Interviewer: Which surface of the target does this nanobody cover?

Designer: A set of strands and adjoining loops, where acidic side chains flank a hydrophobic patch. The target is a zinc-ribbon domain-containing protein from unclassified Candidatus Bathyarchaeota, possibly just one domain of it.

Interviewer: The target's sequence is: MSEKHSKSIPTQKLTGMQVVNSKGAIIGIVKDLAINPTNREVFLLIETKEGGNIEISLTDVSSIEDVILLAKSESEPPTPPLSTQTTTATIACSTCGSSLPAHAKFCAKCGSHLK

The starting nanobody, numbered sequentially rather than by an antibody scheme, is: EVQLQASGGGLVQAGGSLRLSCAASGRTFSTYGMAWFRQAPGKEREFVTAINVILDSTSYTDSVKGRFTISRDNAKNTVYLEMNSLKPEDTAVYYCATGDRYSRSGVRLANYYDYWGQGTQVTVSS

Structure prediction before any mutation:
């Protein structure tokens, strides 16, 4: 038996595929790939049903089959004020939102100065 | 091009509440995702919260969880920020932002948003 191999997908095969979110809503169709040259993140360039263009990161794609299915998102619930005291090991960067050690003086991700 | 108008700021006593609105308009418009950032005097602009209907998600910075709620009015292209149990530390200019690029890893990053409102001042007195 031959091993199943993971293959790259040429952009020609992606073009025209429908993009569907985890609730089954049709978002649009793929027009191309886009790459952020700074961090090399890869995006699907999508024409929406309303005719606009948006980019959705490939990291938010769950599967690519007959359609492109976006990953199921977990909304962050509001935390009750009293439950925030379990650990204090990290802080969030005010500019980029990265989680950092509480003693960090600079954000390692964006370079912003921290308090 | 999108234009954003933030409103609803003001002066409030600590423990009080405010509701901010961010209305979007423009030539080619979609409010699939909007975020609120804030900037206190002498501080860097920081992420507060975001909502994204493409990714079906909401995000909050830790300091506002349980006190702030973001919501979107499907009919009005408007995003709201309900702010409860306000503290003097919440004093800042609040900016709304949107863009055409959506990523869970980038949702908290200011440079992922292309369009910014002028901001609305929130002042919380002791």
């Amino acid at each position: 038996m031959s091993e199943k191999h993971s293959k790259s997908i040429p952009t020609q095969k992606l073009t025209g595929m429908q993009v569907v979110n985890s609730k089954g809503a049709i978002i649009g169709i793929v027009k191309d790939l886009a790459i952020n040259p700074t961090n090399r993140e890869v995006f699907l360039l999508i024409e929406t049903k309303e005719g606009g263009n948006i980019e959705i990161s490939l990291t938010d794609v769950s599967s690519i089959e007959d359609v492109i299915l976006l990953a199921k998102s977990e909304s962050e619930p509001p935390t009750p004020p009293l439950s925030t005291q379990t650990t204090t090991a990290t802080i969030a960067c005010s500019t980029c939102g990265s989680s950092l050690p509480a003693h960090a003086k600079f954000c390692a991700k964006c370079g912003s100065h921290l308090k | 091009e999108v234009q954003l108008q933030a409103s609803g700021g003001g002066l409030v006593q600590a423990g009080g509440s405010l509701r901010l609105s961010c209305a979007a308009s423009g030539r080619t418009f979609s409010t699939y995702g909007m975020a609120w950032f804030r900037q206190a005097p002498g501080k860097e602009r920081e992420f507060v919260t975001a909502i994204n209907v493409i990714l079906d998600s909401t995000s909050y910075t830790d300091s506002v969880k349980g006190r702030f709620t973001i919501s979107r009015d499907n009919a009005k292209n408007t995003v709201y920020l309900e702010m409860n149990s306000l503290k003097p530390e919440d004093t800042a200019v609040y900016y709304c932002a949107t863009g055409d690029r959506y990523s869970r890893s980038g949702v908290r990053l200011a440079n992922y948003y292309d369009y910014w409102g002028q901001g609305t001042q929130v002042t919380v007195s002791s």

How are swaps judged?

Designer: All structures and binding changes come from a model's predictions, with nothing measured at the bench. Each design is built on and compared with the best so far, the reference.

Interviewer: What do D56G and R104Q do?

Designer: They are predicted to be harmful. The binder's Asp56 and Arg104 form salt bridges with the target's Lys23 and Asp60, respectively. Removing both charges may explain the decline, but the model cannot place this design reliably.

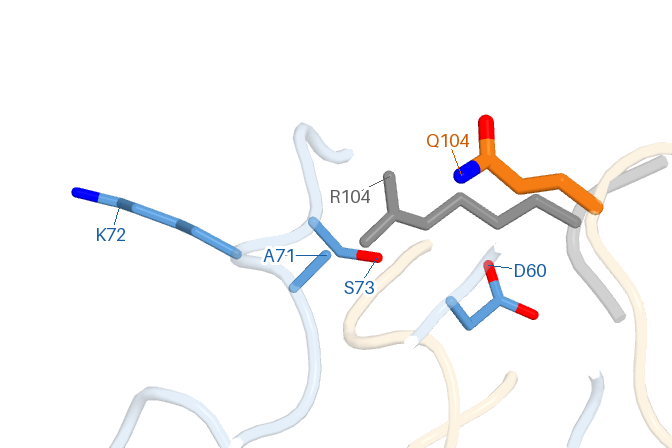
R104Q is overlaid on the reference pose, with the old side chain gray, the new one orange, and target residues including Asp60 blue. Throughout, dashed lines are the polar contacts of just the one model drawn; a bond that most other predictions lack is treated as absent in the text.

Interviewer: And D100K with G106R?

Designer: This design is more likely to bind, by the model, and becomes the reference. The binder's Arg106 gains a salt bridge to target Glu41, while its Lys100 keeps a backbone hydrogen bond to target Glu55. Added positive charge plausibly suits this acidic surface, though the pose also moves.

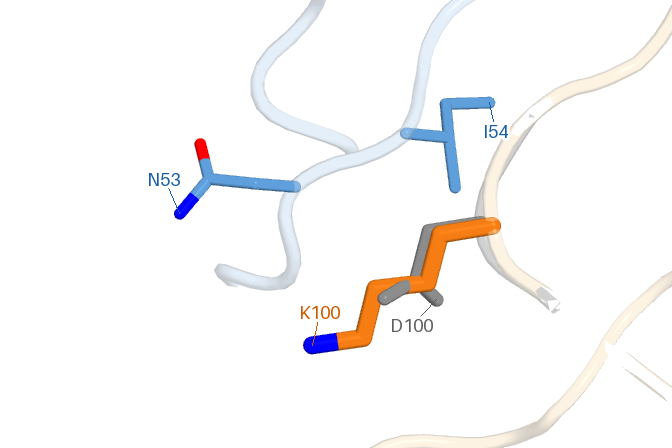
D100K is shown beside the target's Asn53 and Ile54.

Interviewer: What about Y32H, K100R and R104Y?

Designer: Together they are predicted to be very harmful. They replace the binder's Tyr32, which hydrogen-bonds to target Thr48 and Glu50, and remove the charge facing target Asp60. Without a trustworthy pose, the new contacts are unknown.

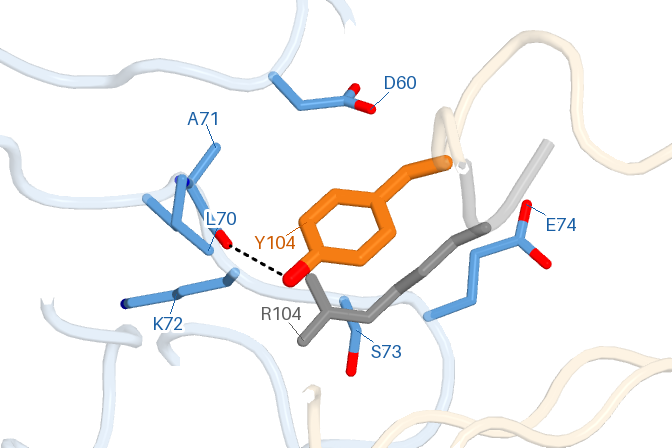
R104Y appears with target residues including Asp60, Leu70 and Ser73.

Interviewer: How do L55S, D56Y and T58G fare?

Designer: The nanobody is far less likely to bind, by the model. In the reference, its Leu55 rests against target Asp60 and its Asp56 pairs with target Lys23. Losing those contacts may matter, but no dependable pose emerges.

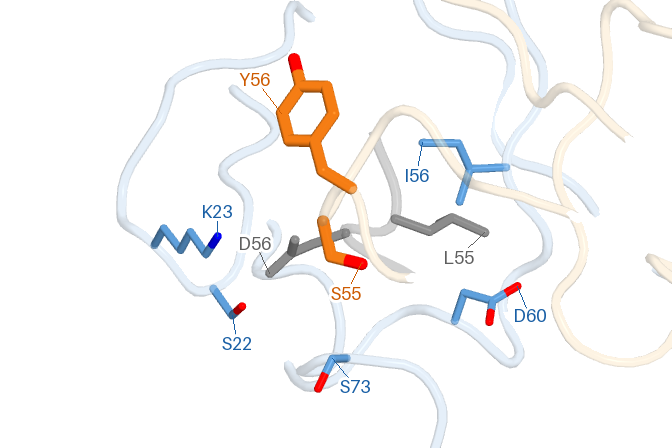
L55S and D56Y are overlaid on the reference pose near target Lys23, Ile56 and Asp60.

Interviewer: Take Y32D, S59Y and R106Y.

Designer: That combination is predicted to be strongly harmful. Binder position 32 loses its hold on target Thr48, Glu50 and Ile54, perhaps because the glutamate repels aspartate. The new Tyr106 hydrogen-bonds to target Glu41 but cannot form a salt bridge.

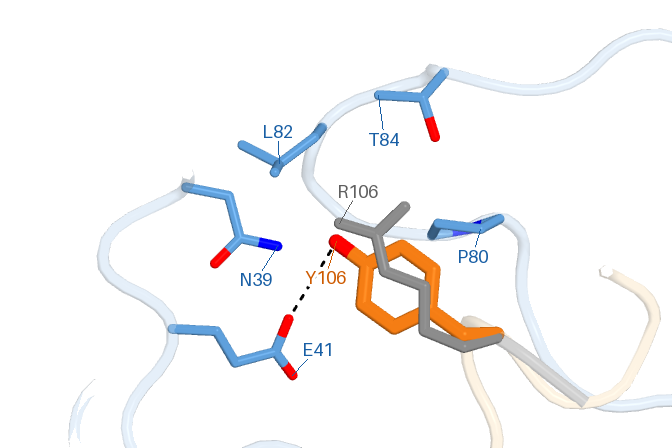
R106Y is shown in the new pose with target Asn39 and Glu41.

Interviewer: What happens with M34I and D56E?

Designer: They are predicted to be helpful, and both carry forward. The binder's Glu56 keeps the salt bridge to target Lys23 and also reaches target Asn21 and Ser22, probably through its extra length. Binder position 34 has no lasting contact either way, though it could act indirectly.

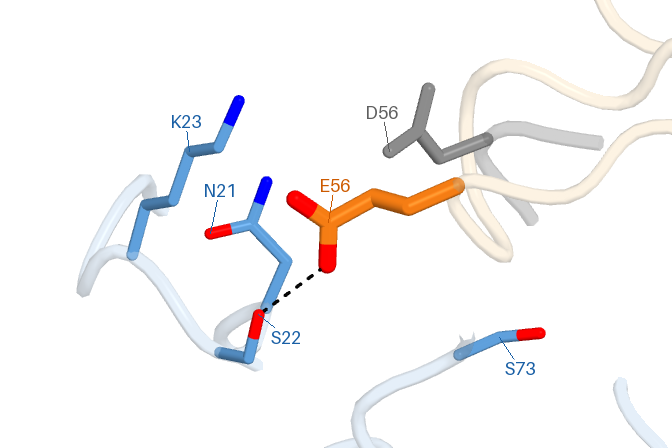
D56E is drawn beside target Asn21, Ser22 and Lys23.

Interviewer: And F29S, V53W and R101S?

Designer: By the model, this design is more likely to bind, making it the reference. The binder's Ser101 hydrogen-bonds to target Glu55, its Ser29 grazes the surface, and its Trp53 makes no stable contact. Binder Ser30 and Ile54 gain hydrogen bonds to target Asn53 and Asn21, while those to target Glu50 and Ser22 disappear. The smaller serines may let the loops settle differently.

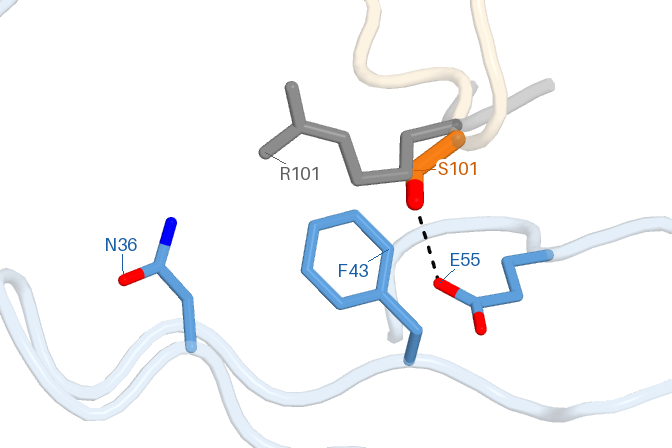
R101S appears with target Asn36, Phe43 and Glu55.

Interviewer: What of T58N and K100H?

Designer: They are predicted to be harmless, with no clear gain, so the reference stays. Binder position 58 only skims the target either way. The new His100 bonds to target Glu55 through its backbone, which needs no particular side chain.

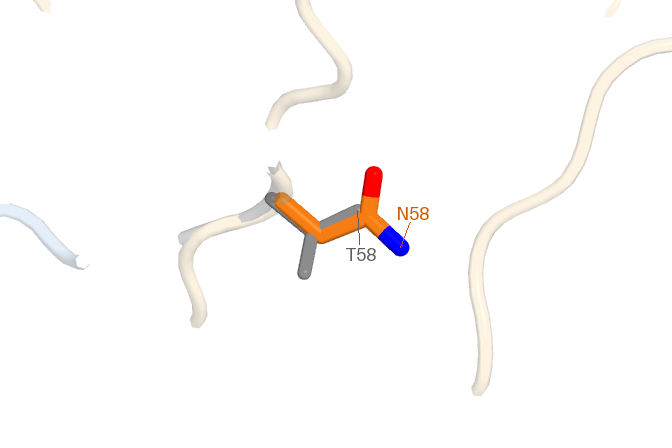
T58N is shown with no target residue close enough to draw.

Interviewer: Consider S30Q, L55V and S57N.

Designer: This design is much less likely to bind, by the model. Binder position 30 loses its hydrogen bond to the backbone of target Asn53. The new Val55, perhaps too short, gives up leucine's packing against target Asp60 and Leu70.

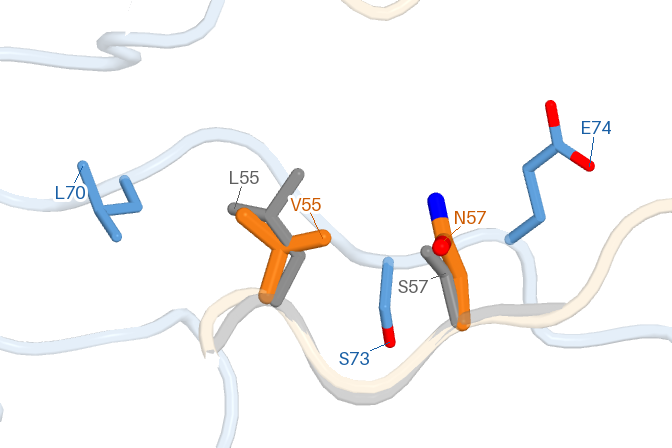
L55V and S57N are drawn near target Leu70, Ser73 and Glu74.

Interviewer: How about S30L, I54F, Y102I and R104T?

Designer: The set is predicted to be very harmful. The binder's Leu30 lacks the bond to target Asn53, its Ile102 no longer leans on target Asp60, and its Thr104 offers that aspartate a hydrogen bond in place of a salt bridge. The pose changes too, so no single cause stands out.

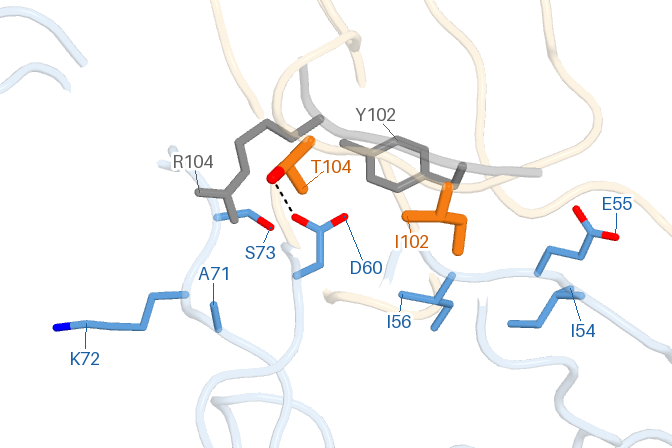
Y102I and R104T appear with target residues including Glu55, Ile56 and Asp60.

Interviewer: Suppose S29F, E56D, S101R and R106G restore those starting residues.

Designer: The nanobody becomes far less likely to bind, by the model. It loses the salt bridge to target Glu41 and side-chain hydrogen bonds to target Asn21, Asn53 and Glu55. That supports the earlier swaps as a group.

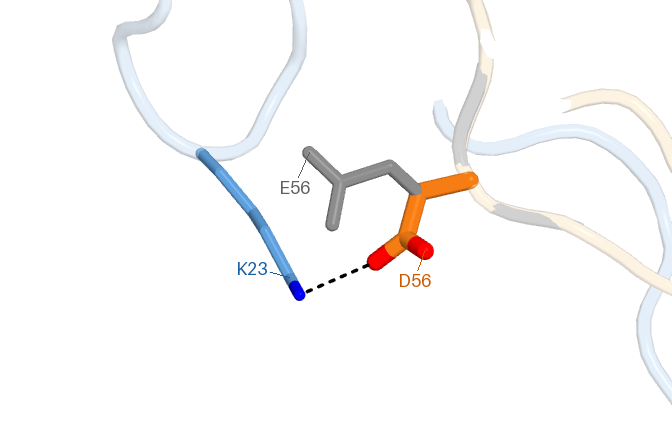
E56D is shown beside target Lys23.

Interviewer: What comes of L55F, R104Y, S105R and Y112S?

Designer: They are predicted to be helpful, and this becomes the reference. The binder's Phe55 extends its packing to target Ile56 and Ser73, alongside Asp60 and Leu70, and its Arg105 adds a salt bridge to target Glu41. These gains may outweigh the lost salt bridge to target Asp60, which binder Tyr104 holds only by a backbone hydrogen bond. The old Tyr112 made just glancing contact. R104Y also belongs to an earlier design that fares badly, so a group's outcome cannot be assigned to each member.

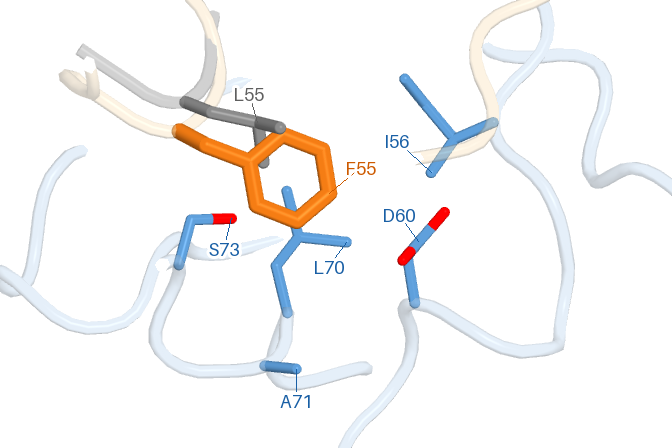
L55F is drawn among target Ile56, Asp60, Leu70 and Ser73.

Interviewer: And S29F, F55L, E56D and R105S?

Designer: These reversions are predicted to be strongly harmful. The binder shifts, its Leu55 misses target Ile56, its Asp56 misses target Asn21, and its Ser105 only brushes target Glu41. Reach and charge may both contribute.

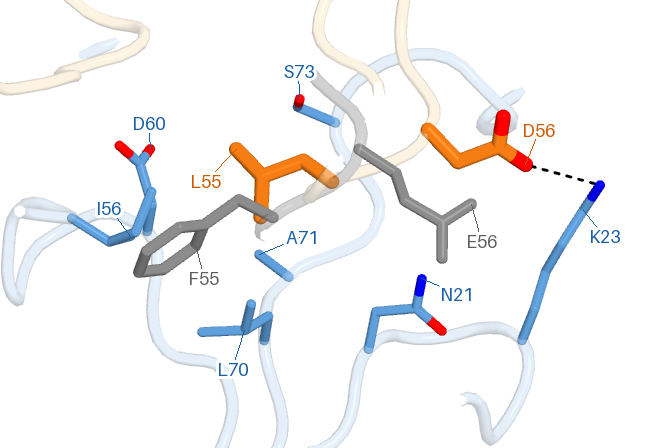
F55L and E56D appear with target Asn21, Lys23, Ile56 and Leu70.

Interviewer: What do I54P and F55W do?

Designer: They leave the design much less likely to bind, by the model. The contacts explain this poorly, since the binder's Trp55 keeps phenylalanine's partners and adds a hydrogen bond. Proline or the bulkier ring may distort CDR2, where binder Glu56 loses its bond to target Asn21.

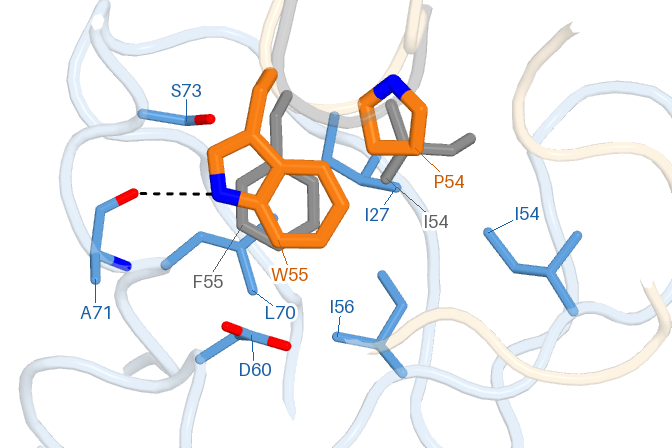
F55W and I54P are shown near target Ile27, Ile54, Ile56 and Leu70.

Interviewer: How does F55R with T58Y fare?

Designer: The pair is predicted to be harmful. The binder's Arg55 gains a salt bridge to target Asp60 but abandons target Ile56 and Leu70, and its Tyr58 makes no lasting contact in the altered pose. New polar contacts apparently do not repay the lost hydrophobic packing.

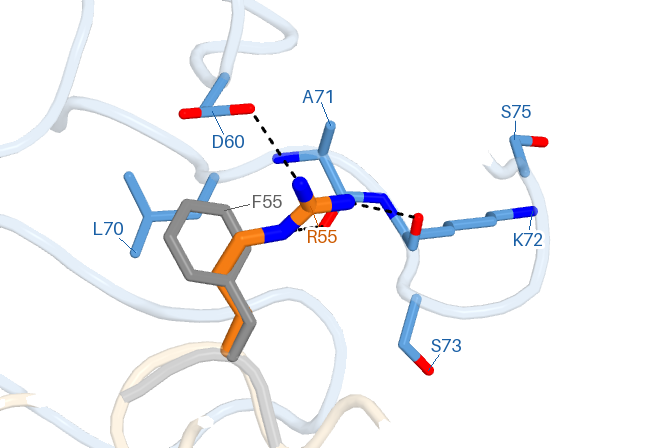
F55R is drawn with target Asp60, Leu70, Ala71 and Lys72.

Interviewer: Take S101P and R105E.

Designer: By the model, this design is far less likely to bind. The binder's Pro101 loses target Phe43 and Glu55, while its Glu105 and Ser103 both lose target Glu41. Charge repulsion and a constrained CDR3 backbone are plausible causes.

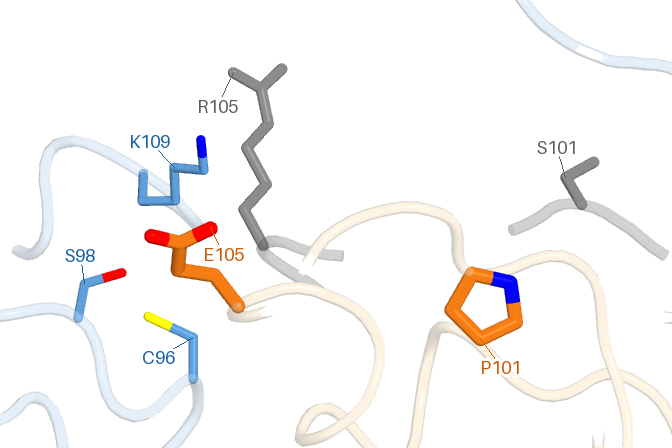
R105E and S101P appear in the new pose with target Cys96, Ser98 and Lys109.

Interviewer: What about E56T, T58K, Y102R and R105E?

Designer: They are predicted to be very harmful. The binder's Thr56 keeps its partners, but its Arg102 loses the backbone pairing with target Glu55 and Ser57, and its Glu105 leaves target Glu41. The pose moves, and CDR3 seems to peel away from the strand.

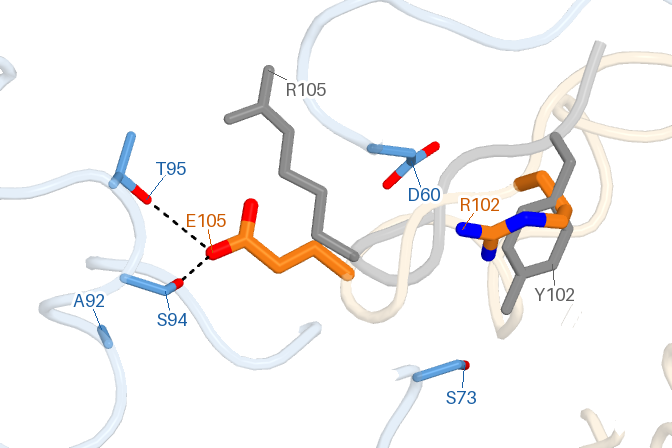
Y102R and R105E are shown in the new pose with target residues including Asp60, Ser73 and Ser94.

Interviewer: Which design is best overall?

Designer: The one carrying F29S, M34I, V53W, L55F, D56E, D100K, R101S, R104Y, S105R, G106R and Y112S. By the model, it is far more likely to bind than the start, and its interface is confidently predicted. Its sequence is: EVQLQASGGGLVQAGGSLRLSCAASGRTSSTYGIAWFRQAPGKEREFVTAINWIFESTSYTDSVKGRFTISRDNAKNTVYLEMNSLKPEDTAVYYCATGKSYSYRRVRLANSYDYWGQGTQVTVSS

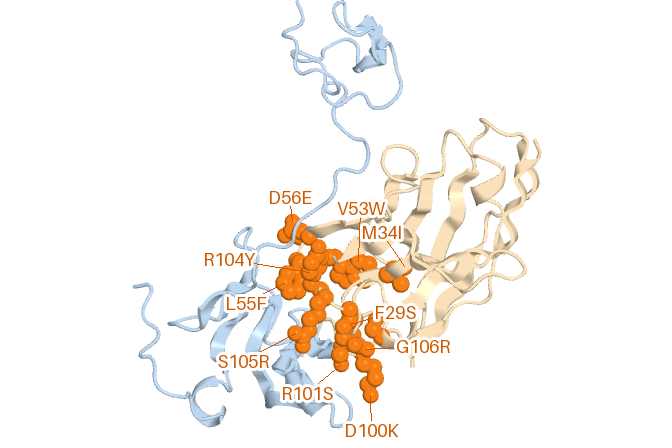
The final complex shows the target in pale blue, the binder in pale orange, and side chains changed from the start as orange spheres.

Interviewer: So what does this target want from a binder?

Designer: In CDR3, the predictions favor backbone pairing between binder Tyr102 and target Glu55 and Ser57, a small hydrogen-bonding residue at 101, and arginines at 105 and 106 joining binder Ser103 around target Glu41.

In CDR2, they favor isoleucine at 54 against target Ile27 and Ile54, phenylalanine at 55 over target Ile56 and Leu70, and glutamate at 56 reaching target Asn21 and Lys23. At the edges, binder Ser30 bonds to target Asn53, and framework Lys65 pairs with target Glu76.

They disfavor acidic residues at binder positions 32 and 105, proline at 54 or 101, and small or charged side chains at 55. Because the swaps come in groups, each preference remains an inference.